# Mutations in a minibinder designed against IRF3

Target, from the transcription factor IRF3: GSHMGTPKPRILPWLVSQLDLGQLEGVAWVNKSRTRFRIPWKHGLRQDAQQEDFGIFQAWAEATGAYVPGRDKPDLPTWKRNFRSAMNRKEGLRLAEDRSKDPHDPHKIYEFVNSG

Starting binder: QRLRLTLAEIEAEVRRRLGPYAEHQVRPLRNFYRRYLRRGGRDPERAARILRRFLRNLPRYKRLYEQDEQ

Co-folded model of the target and the binder:
Amino acid sequence: GSHMGTPKPRILPWLVSQLDLGQLEGVAWVNKSRTRFRIPWKHGLRQDAQQEDFGIFQAWAEATGAYVPGRDKPDLPTWKRNFRSAMNRKEGLRLAEDRSKDPHDPHKIYEFVNSG
Amino acid sequence: QRLRLTLAEIEAEVRRRLGPYAEHQVRPLRNFYRRYLRRGGRDPERAARILRRFLRNLPRYKRLYEQDEQ
Repeated sequence: GSHMGTPKPRILPWLVSQLDLGQLEGVAWVNKSRTRFRIPWKHGLRQDAQQEDFGIFQAWAEATGAYVPGRDKPDLPTWKRNFRSAMNRKEGLRLAEDRSKDPHDPHKIYEFVNSG
Repeated sequence: QRLRLTLAEIEAEVRRRLGPYAEHQVRPLRNFYRRYLRRGGRDPERAARILRRFLRNLPRYKRLYEQDEQ
């Protein structure tokens, strides 16, 4: 790695810590055993992207160094694509429900499928 | 119940448990602590419960890092 003493973040441990600390609006565990969680997520391209749409997608881009506020322009489509790709590559994690077309509460639910 | 650990003690435990990956957990933890758990913080009992759960989950974070070492 290019950063001595601080390796690149791994998405799953980073994500679980974000869920446990509850610091991102709408990103939360949805069951007591903490194996299912929700992520706010609007379907498709939107002409009216709001700051609230950035959420975890921006947070992950910042954590990896792919987005530096003030240096880079915001790019929600890229952040969403990169986050989705990172999640899709993880064994033991699956998309359980896709509610991204819900007009009132667009979101996705992911689930850890390995029993501990 | 109020949290009885200082920020320095919490950070030390995270670093002990997670080694070189700890810094990815320490920064958001520090922000959480400053916002909710220092003297004058909002709703300190709830924040303490959240932080205790986070600390109980350190072994899970470690396993996830180890699974991604490849």

The site centred on a helical stretch of IRF3 from Leu12 to Leu21, flanked by loops carrying Pro9, Arg10, Gln23, Arg34 and Lys90. The binder faced it mainly with its second and third helices. All structures and binding outcomes here were computed predictions, and none was measured. Each variant was compared with the parent sequence, the best design up to that point.

## Tyrosine in place of Arg53, isoleucine in place of Leu64

Binder Arg53 hydrogen-bonded to the backbone of target Asp20 and lay against the like-charged Arg34, while binder Leu64 packed against target Leu12, Pro13 and Val16. The pair was predicted to be damaging. No reliable complex emerged, and neither mutation could be singled out.

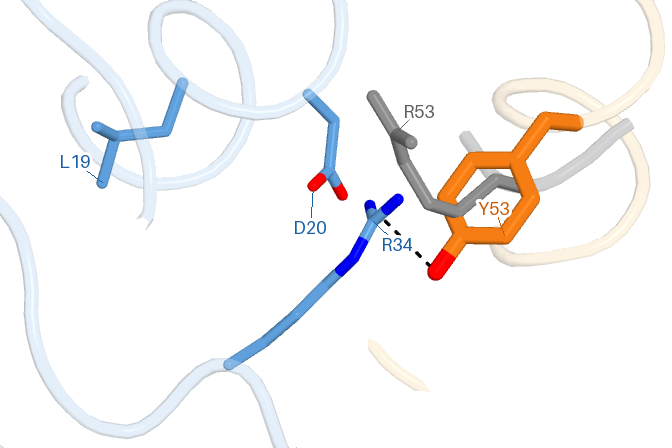
Tyrosine (orange) in place of Arg53 (gray), with target Leu19, Asp20 and Arg34 (blue). Here and below, any dashes link polar atoms that lie close in one sampled model; the text follows the consensus of the predictions, so the two can differ.

## Alanine in place of Pro28

Pro28, in the binder's second helix, only grazed target Gln18 and Leu21. The variant was a better predicted binder and became the parent sequence. Ala28 formed a backbone hydrogen bond to target Gln23, although contacts with target Pro7 and Ser17 were lost elsewhere. Removing proline may have relaxed the helix.

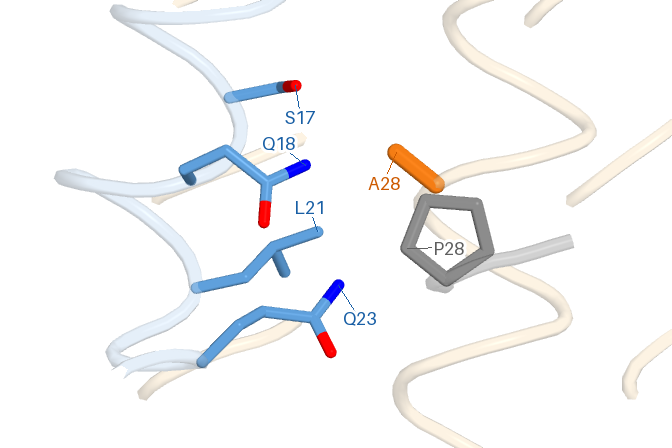
Alanine in place of Pro28, with target Ser17, Gln18, Leu21 and Gln23.

## Asparagine in place of Phe32

Binder Phe32 rested on target Leu21. The mutation was predicted to be damaging. Asn32 still touched that leucine and reached target Gln18 and Gln23, but the bond from binder Ala28 disappeared. A small polar amide probably covered the leucine less well than an aromatic ring.

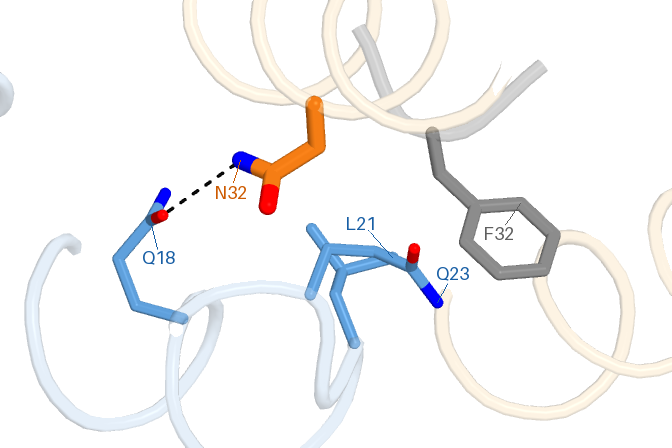
Asparagine in place of Phe32, with target Gln18, Leu21 and Gln23.

## Proline in place of Leu64

Leu64, in the binder's third helix, covered the nonpolar patch of target Leu12, Pro13 and Val16. This variant was a far poorer predicted binder, with no dependable pose. Proline likely both distorted the helix and left the patch exposed.

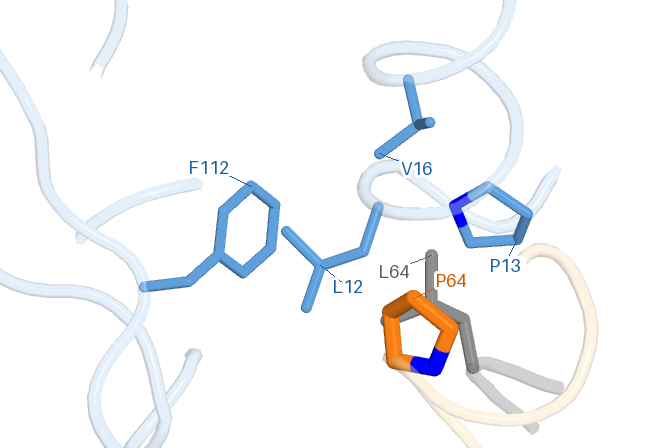
Proline in place of Leu64, overlaid on the parent's pose, with target Leu12, Pro13, Val16 and Phe112.

## Glutamate in place of Asn31, arginine in place of Glu69

Binder Asn31 brushed target Gln23, and binder Glu69 brushed target Arg10. Together the mutations were predicted to be advantageous, and both were carried forward. Glu31 remained marginal and Arg69 had no stable contact, so the contacts did not explain the gain.

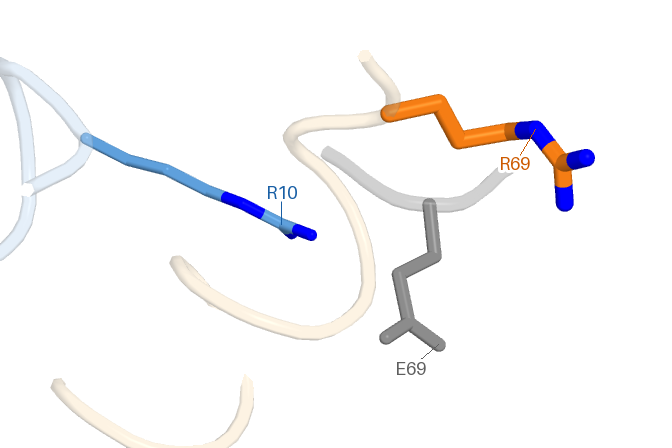
Arginine in place of Glu69, with target Arg10.

## Alanine in place of Arg4, arginine in place of His24

Binder Arg4 had no lasting target contact, while His24 hydrogen-bonded to the backbone of target Pro7 and packed against Pro9. The result was a poorer predicted binder. Arg24 kept both interactions and Ala4 made none, leaving the cause unclear.

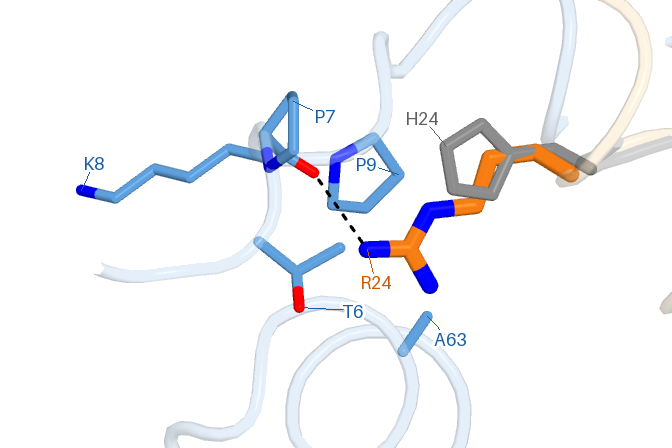
Arginine in place of His24, with target Thr6, Pro7, Lys8, Pro9 and Ala63.

## Leucine in place of Tyr61

Binder Tyr61 lay across target Val16 and Ser17 and hydrogen-bonded to Asp20. Leucine was predicted to be tolerated, with about the same outcome, and the parent sequence kept its tyrosine. Leu61 packed against target Pro13 and Val16, so nonpolar contact apparently made up for the lost hydrogen bond.

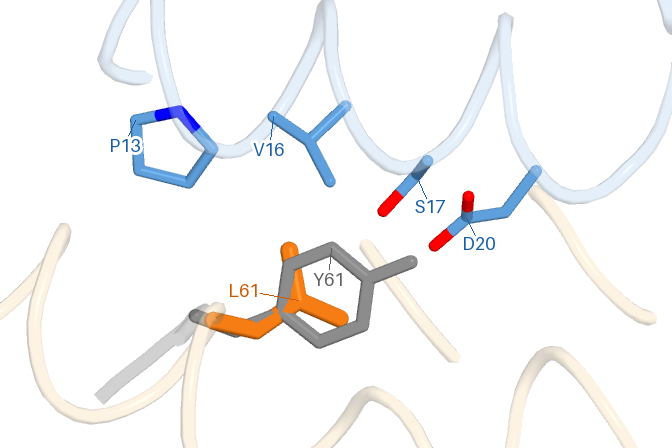
Leucine in place of Tyr61, with target Pro13, Val16, Ser17 and Asp20.

## Isoleucine in place of Leu29, asparagine in place of Phe32

Binder Leu29 skimmed target Leu21, on which binder Phe32 sat. Predictions marked the combination as severely damaging, and no credible pose was found. Asn32 alone had done less harm in an earlier parent sequence, so the β-branched Ile29 may have compounded the loss of the ring.

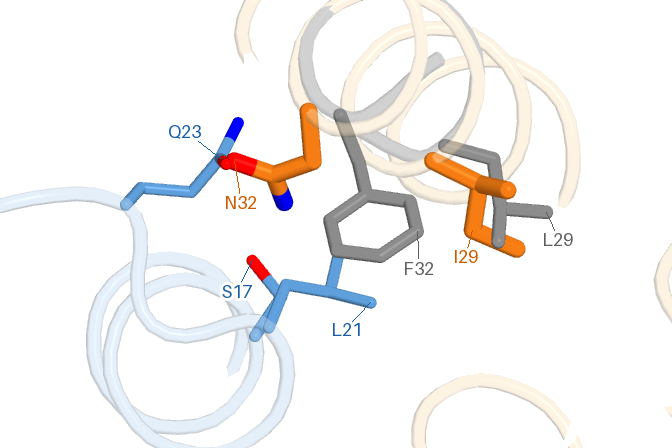
Isoleucine in place of Leu29 and asparagine in place of Phe32, overlaid on the parent's pose, with target Ser17, Leu21 and Gln23.

## Serine in place of His24, glutamate in place of Tyr65

Binder His24 contacted target Pro7 and Pro9. Binder Tyr65 packed against target Arg10 and Pro13, with a backbone hydrogen bond to Arg10. This better predicted binder became the parent sequence. Both new residues kept the packing without the hydrogen bonds, and binder Asp68 gained a salt bridge to target Arg10. Added negative charge near that arginine may have helped, though this variant did not separate the two mutations.

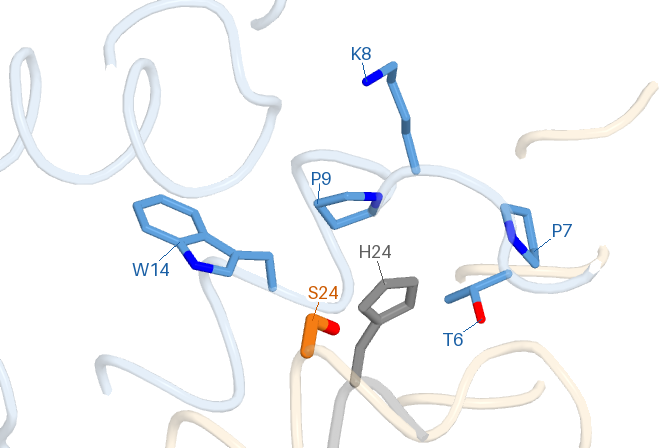
Serine in place of His24, with target Thr6, Pro7, Lys8, Pro9 and Trp14.

## Isoleucine in place of Tyr21, alanine in place of Phe54

Tyr21, in a binder loop, touched target Pro7, and binder Phe54 pressed against target Ser17 and Leu21. The variant was a much poorer predicted binder and lacked a trustworthy pose. Removing the ring from the target helix was a plausible cause, but neither mutation was tried alone.

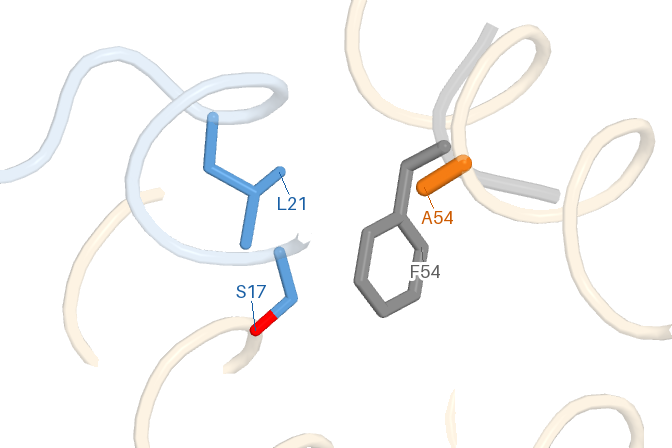
Alanine in place of Phe54, overlaid on the parent's pose, with target Ser17 and Leu21.

## Arginine in place of Gln25

Binder Gln25 hydrogen-bonded to target Ser17 and the backbone of Pro13. Arginine was predicted to be highly damaging. It merely packed against target Pro13 and made neither bond, suggesting that the amide's size and bonding geometry mattered.

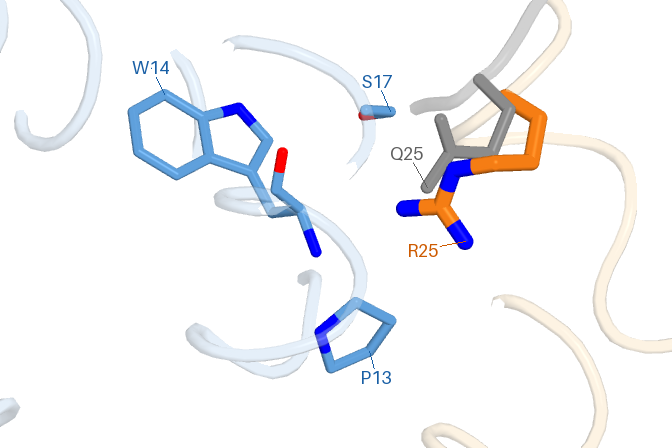
Arginine in place of Gln25, with target Pro13, Trp14 and Ser17.

## Valine in place of Ser24

Binder Ser24 touched only target Pro9. Valine was predicted to be advantageous and entered the parent sequence. It packed against both target Pro9 and Trp14, while binder Phe32 regained contact with target Gln23. A compact hydrophobic side chain probably suited those two rings better than a hydroxyl.

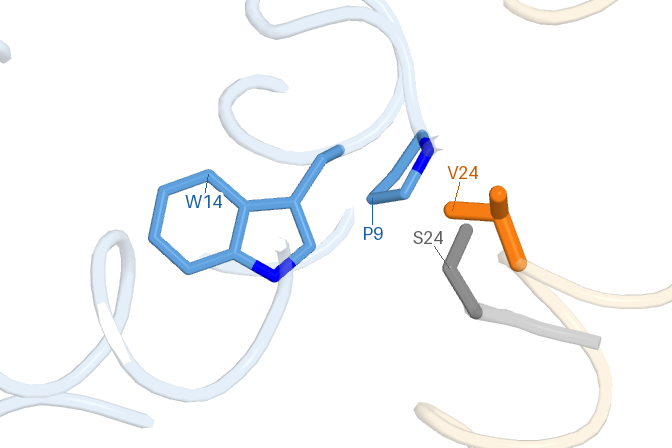
Valine in place of Ser24, with target Pro9 and Trp14.

## Alanine in place of Phe32, arginine in place of Asp68

Binder Phe32 covered target Leu21 and Gln23, and binder Asp68 formed salt bridges with target Arg10 and Lys90. A poorer predicted binder resulted. The pose shifted, with Ala32 still touching the same residues and Arg68 scarcely reaching target Arg10. Either the smaller nonpolar surface or the charge reversal could have been responsible.

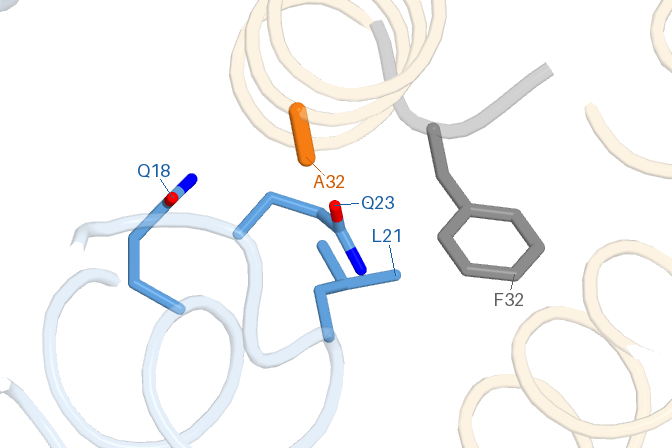
Alanine in place of Phe32, with target Gln18, Leu21 and Gln23.

## Aspartate in place of Phe32

The ring of binder Phe32 again lay against target Leu21 and Gln23. Aspartate was predicted to be very damaging, yielding no reliable complex. Placing a charge against the leucine was presumably costlier than placing asparagine's neutral amide there.

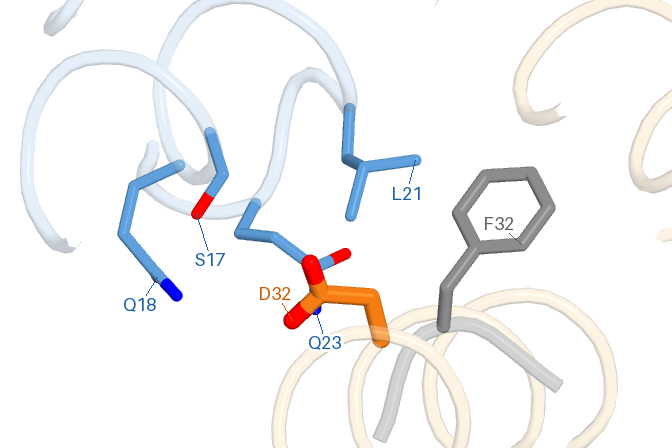
Aspartate in place of Phe32, overlaid on the parent's pose, with target Ser17, Gln18, Leu21 and Gln23.

## Isoleucine in place of Gln25

Binder Gln25 held its two hydrogen bonds to target Pro13 and Ser17. The variant was a far poorer predicted binder. Ile25 touched both residues without bonding, and binder Phe54 and Arg60 lost contact with target Ser17 and Val16, respectively. As with arginine, packing apparently could not replace the hydrogen bonds.

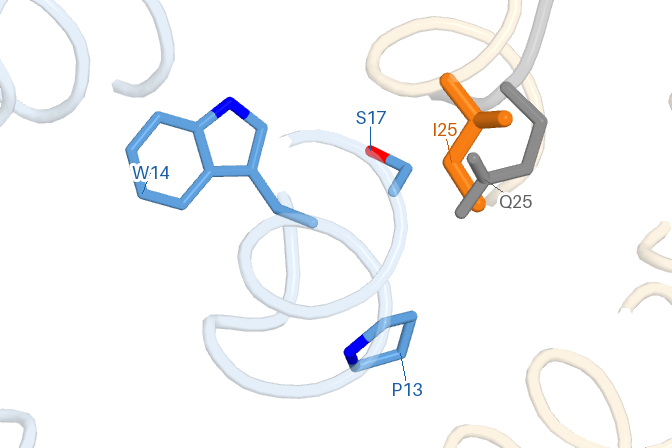
Isoleucine in place of Gln25, with target Pro13, Trp14 and Ser17.

## Isoleucine in place of Val26, proline in place of Ala28

Binder Val26 had no persistent target contact, and the backbone of Ala28 bonded to target Gln23. The pair was predicted to be damaging. Ile26 stayed off the interface and Pro28 kept the bond, but binder Phe32 lost contact with target Gln23. This fitted the earlier preference for alanine, perhaps reflecting helix shape more than that bond, though Ile26 may have contributed.

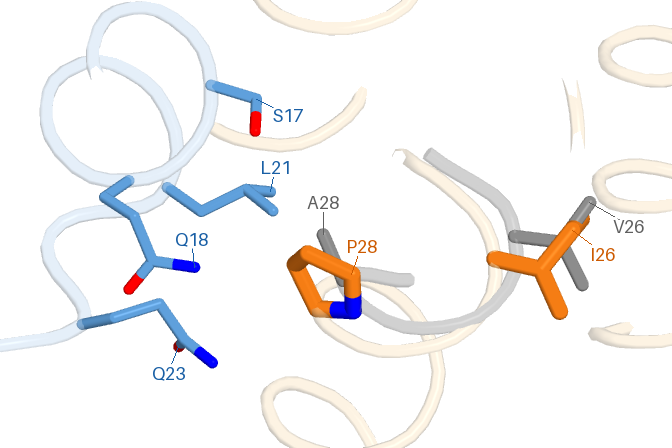
Isoleucine in place of Val26 and proline in place of Ala28, with target Ser17, Gln18, Leu21 and Gln23.

## Tyrosine in place of Glu65

Binder Glu65 packed against target Pro13. Restoring the starting tyrosine was predicted to be strongly damaging, even though it added packing and a backbone hydrogen bond to target Arg10. Binder Arg60 lost contact with target Val16. The isolated reversal supported a role for glutamate, possibly through its charge near target Arg10.

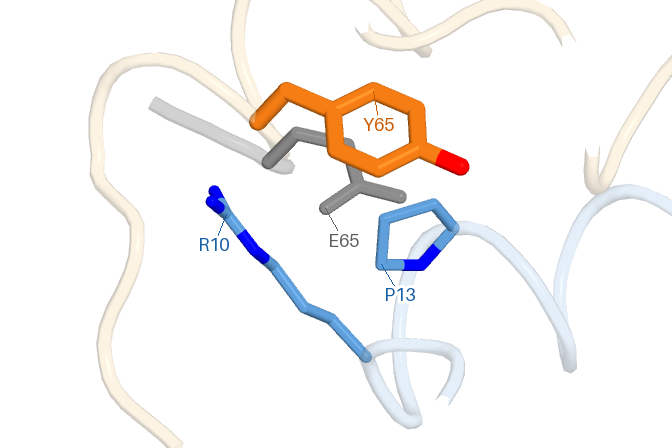
Tyrosine in place of Glu65, with target Arg10 and Pro13.

## Glycine in place of Tyr61

Binder Tyr61 spanned target Val16, Ser17 and Asp20. Glycine gave a much poorer predicted binder. It hardly reached target Pro13, and binder Arg35 lost its bond to the backbone of target Gly22. Since leucine had been tolerated, lost bulk or a floppier helix was a likelier cause than the missing hydroxyl.

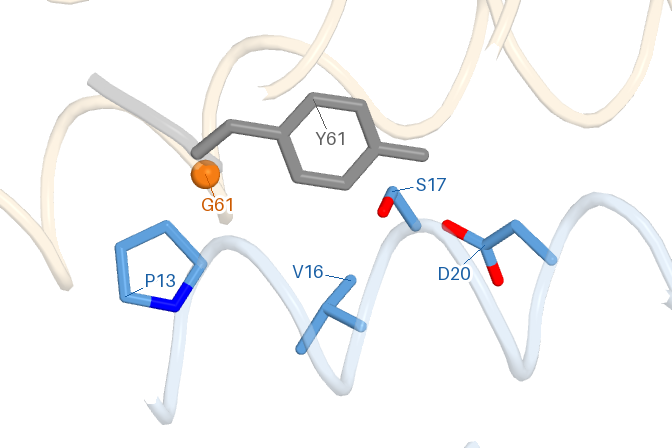
Glycine in place of Tyr61, with target Pro13, Val16, Ser17 and Asp20.

## The final design

The best design overall was the variant that introduced Val24: QRLRLTLAEIEAEVRRRLGPYAEVQVRALREFYRRYLRRGGRDPERAARILRRFLRNLPRYKRLEEQDRQ

It carried valine in place of His24, alanine in place of Pro28, glutamate in place of Asn31, glutamate in place of Tyr65 and arginine in place of Glu69. It was a far better predicted binder than the start, with a confidently modelled interface.

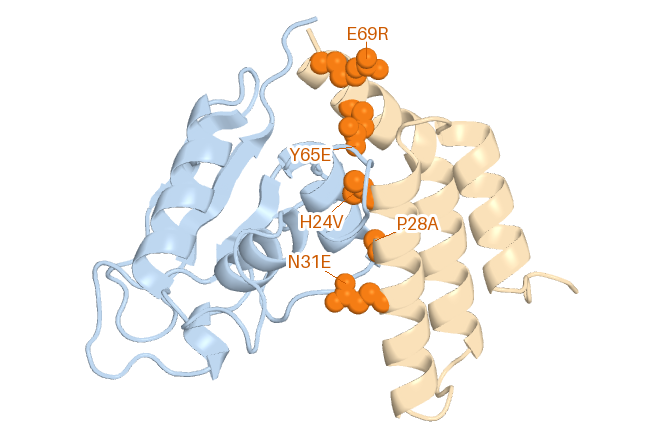
The final complex, with the target pale blue, the binder pale orange and side chains differing from the start as orange spheres.

## What IRF3 wants from a binder

The predictions favored nonpolar cover along the target helix: binder Phe32 and Phe54 over target Leu21, tyrosine or leucine at binder position 61 over target Val16, and binder Leu64 on target Leu12, Pro13 and Val16. Phe54 was tested only in combination. At binder position 24, compact valine suited target Pro9 and Trp14.

Among polar residues, they favored binder Gln25, bonded to target Pro13 and Ser17, and acidic binder residues near target Arg10 and Lys90, with clearer evidence for Glu65 than Asp68. They argued against proline at binder positions 28 and 64, small polar or acidic residues at 32, glycine at 61, and giving up the hydrogen bonds of Gln25.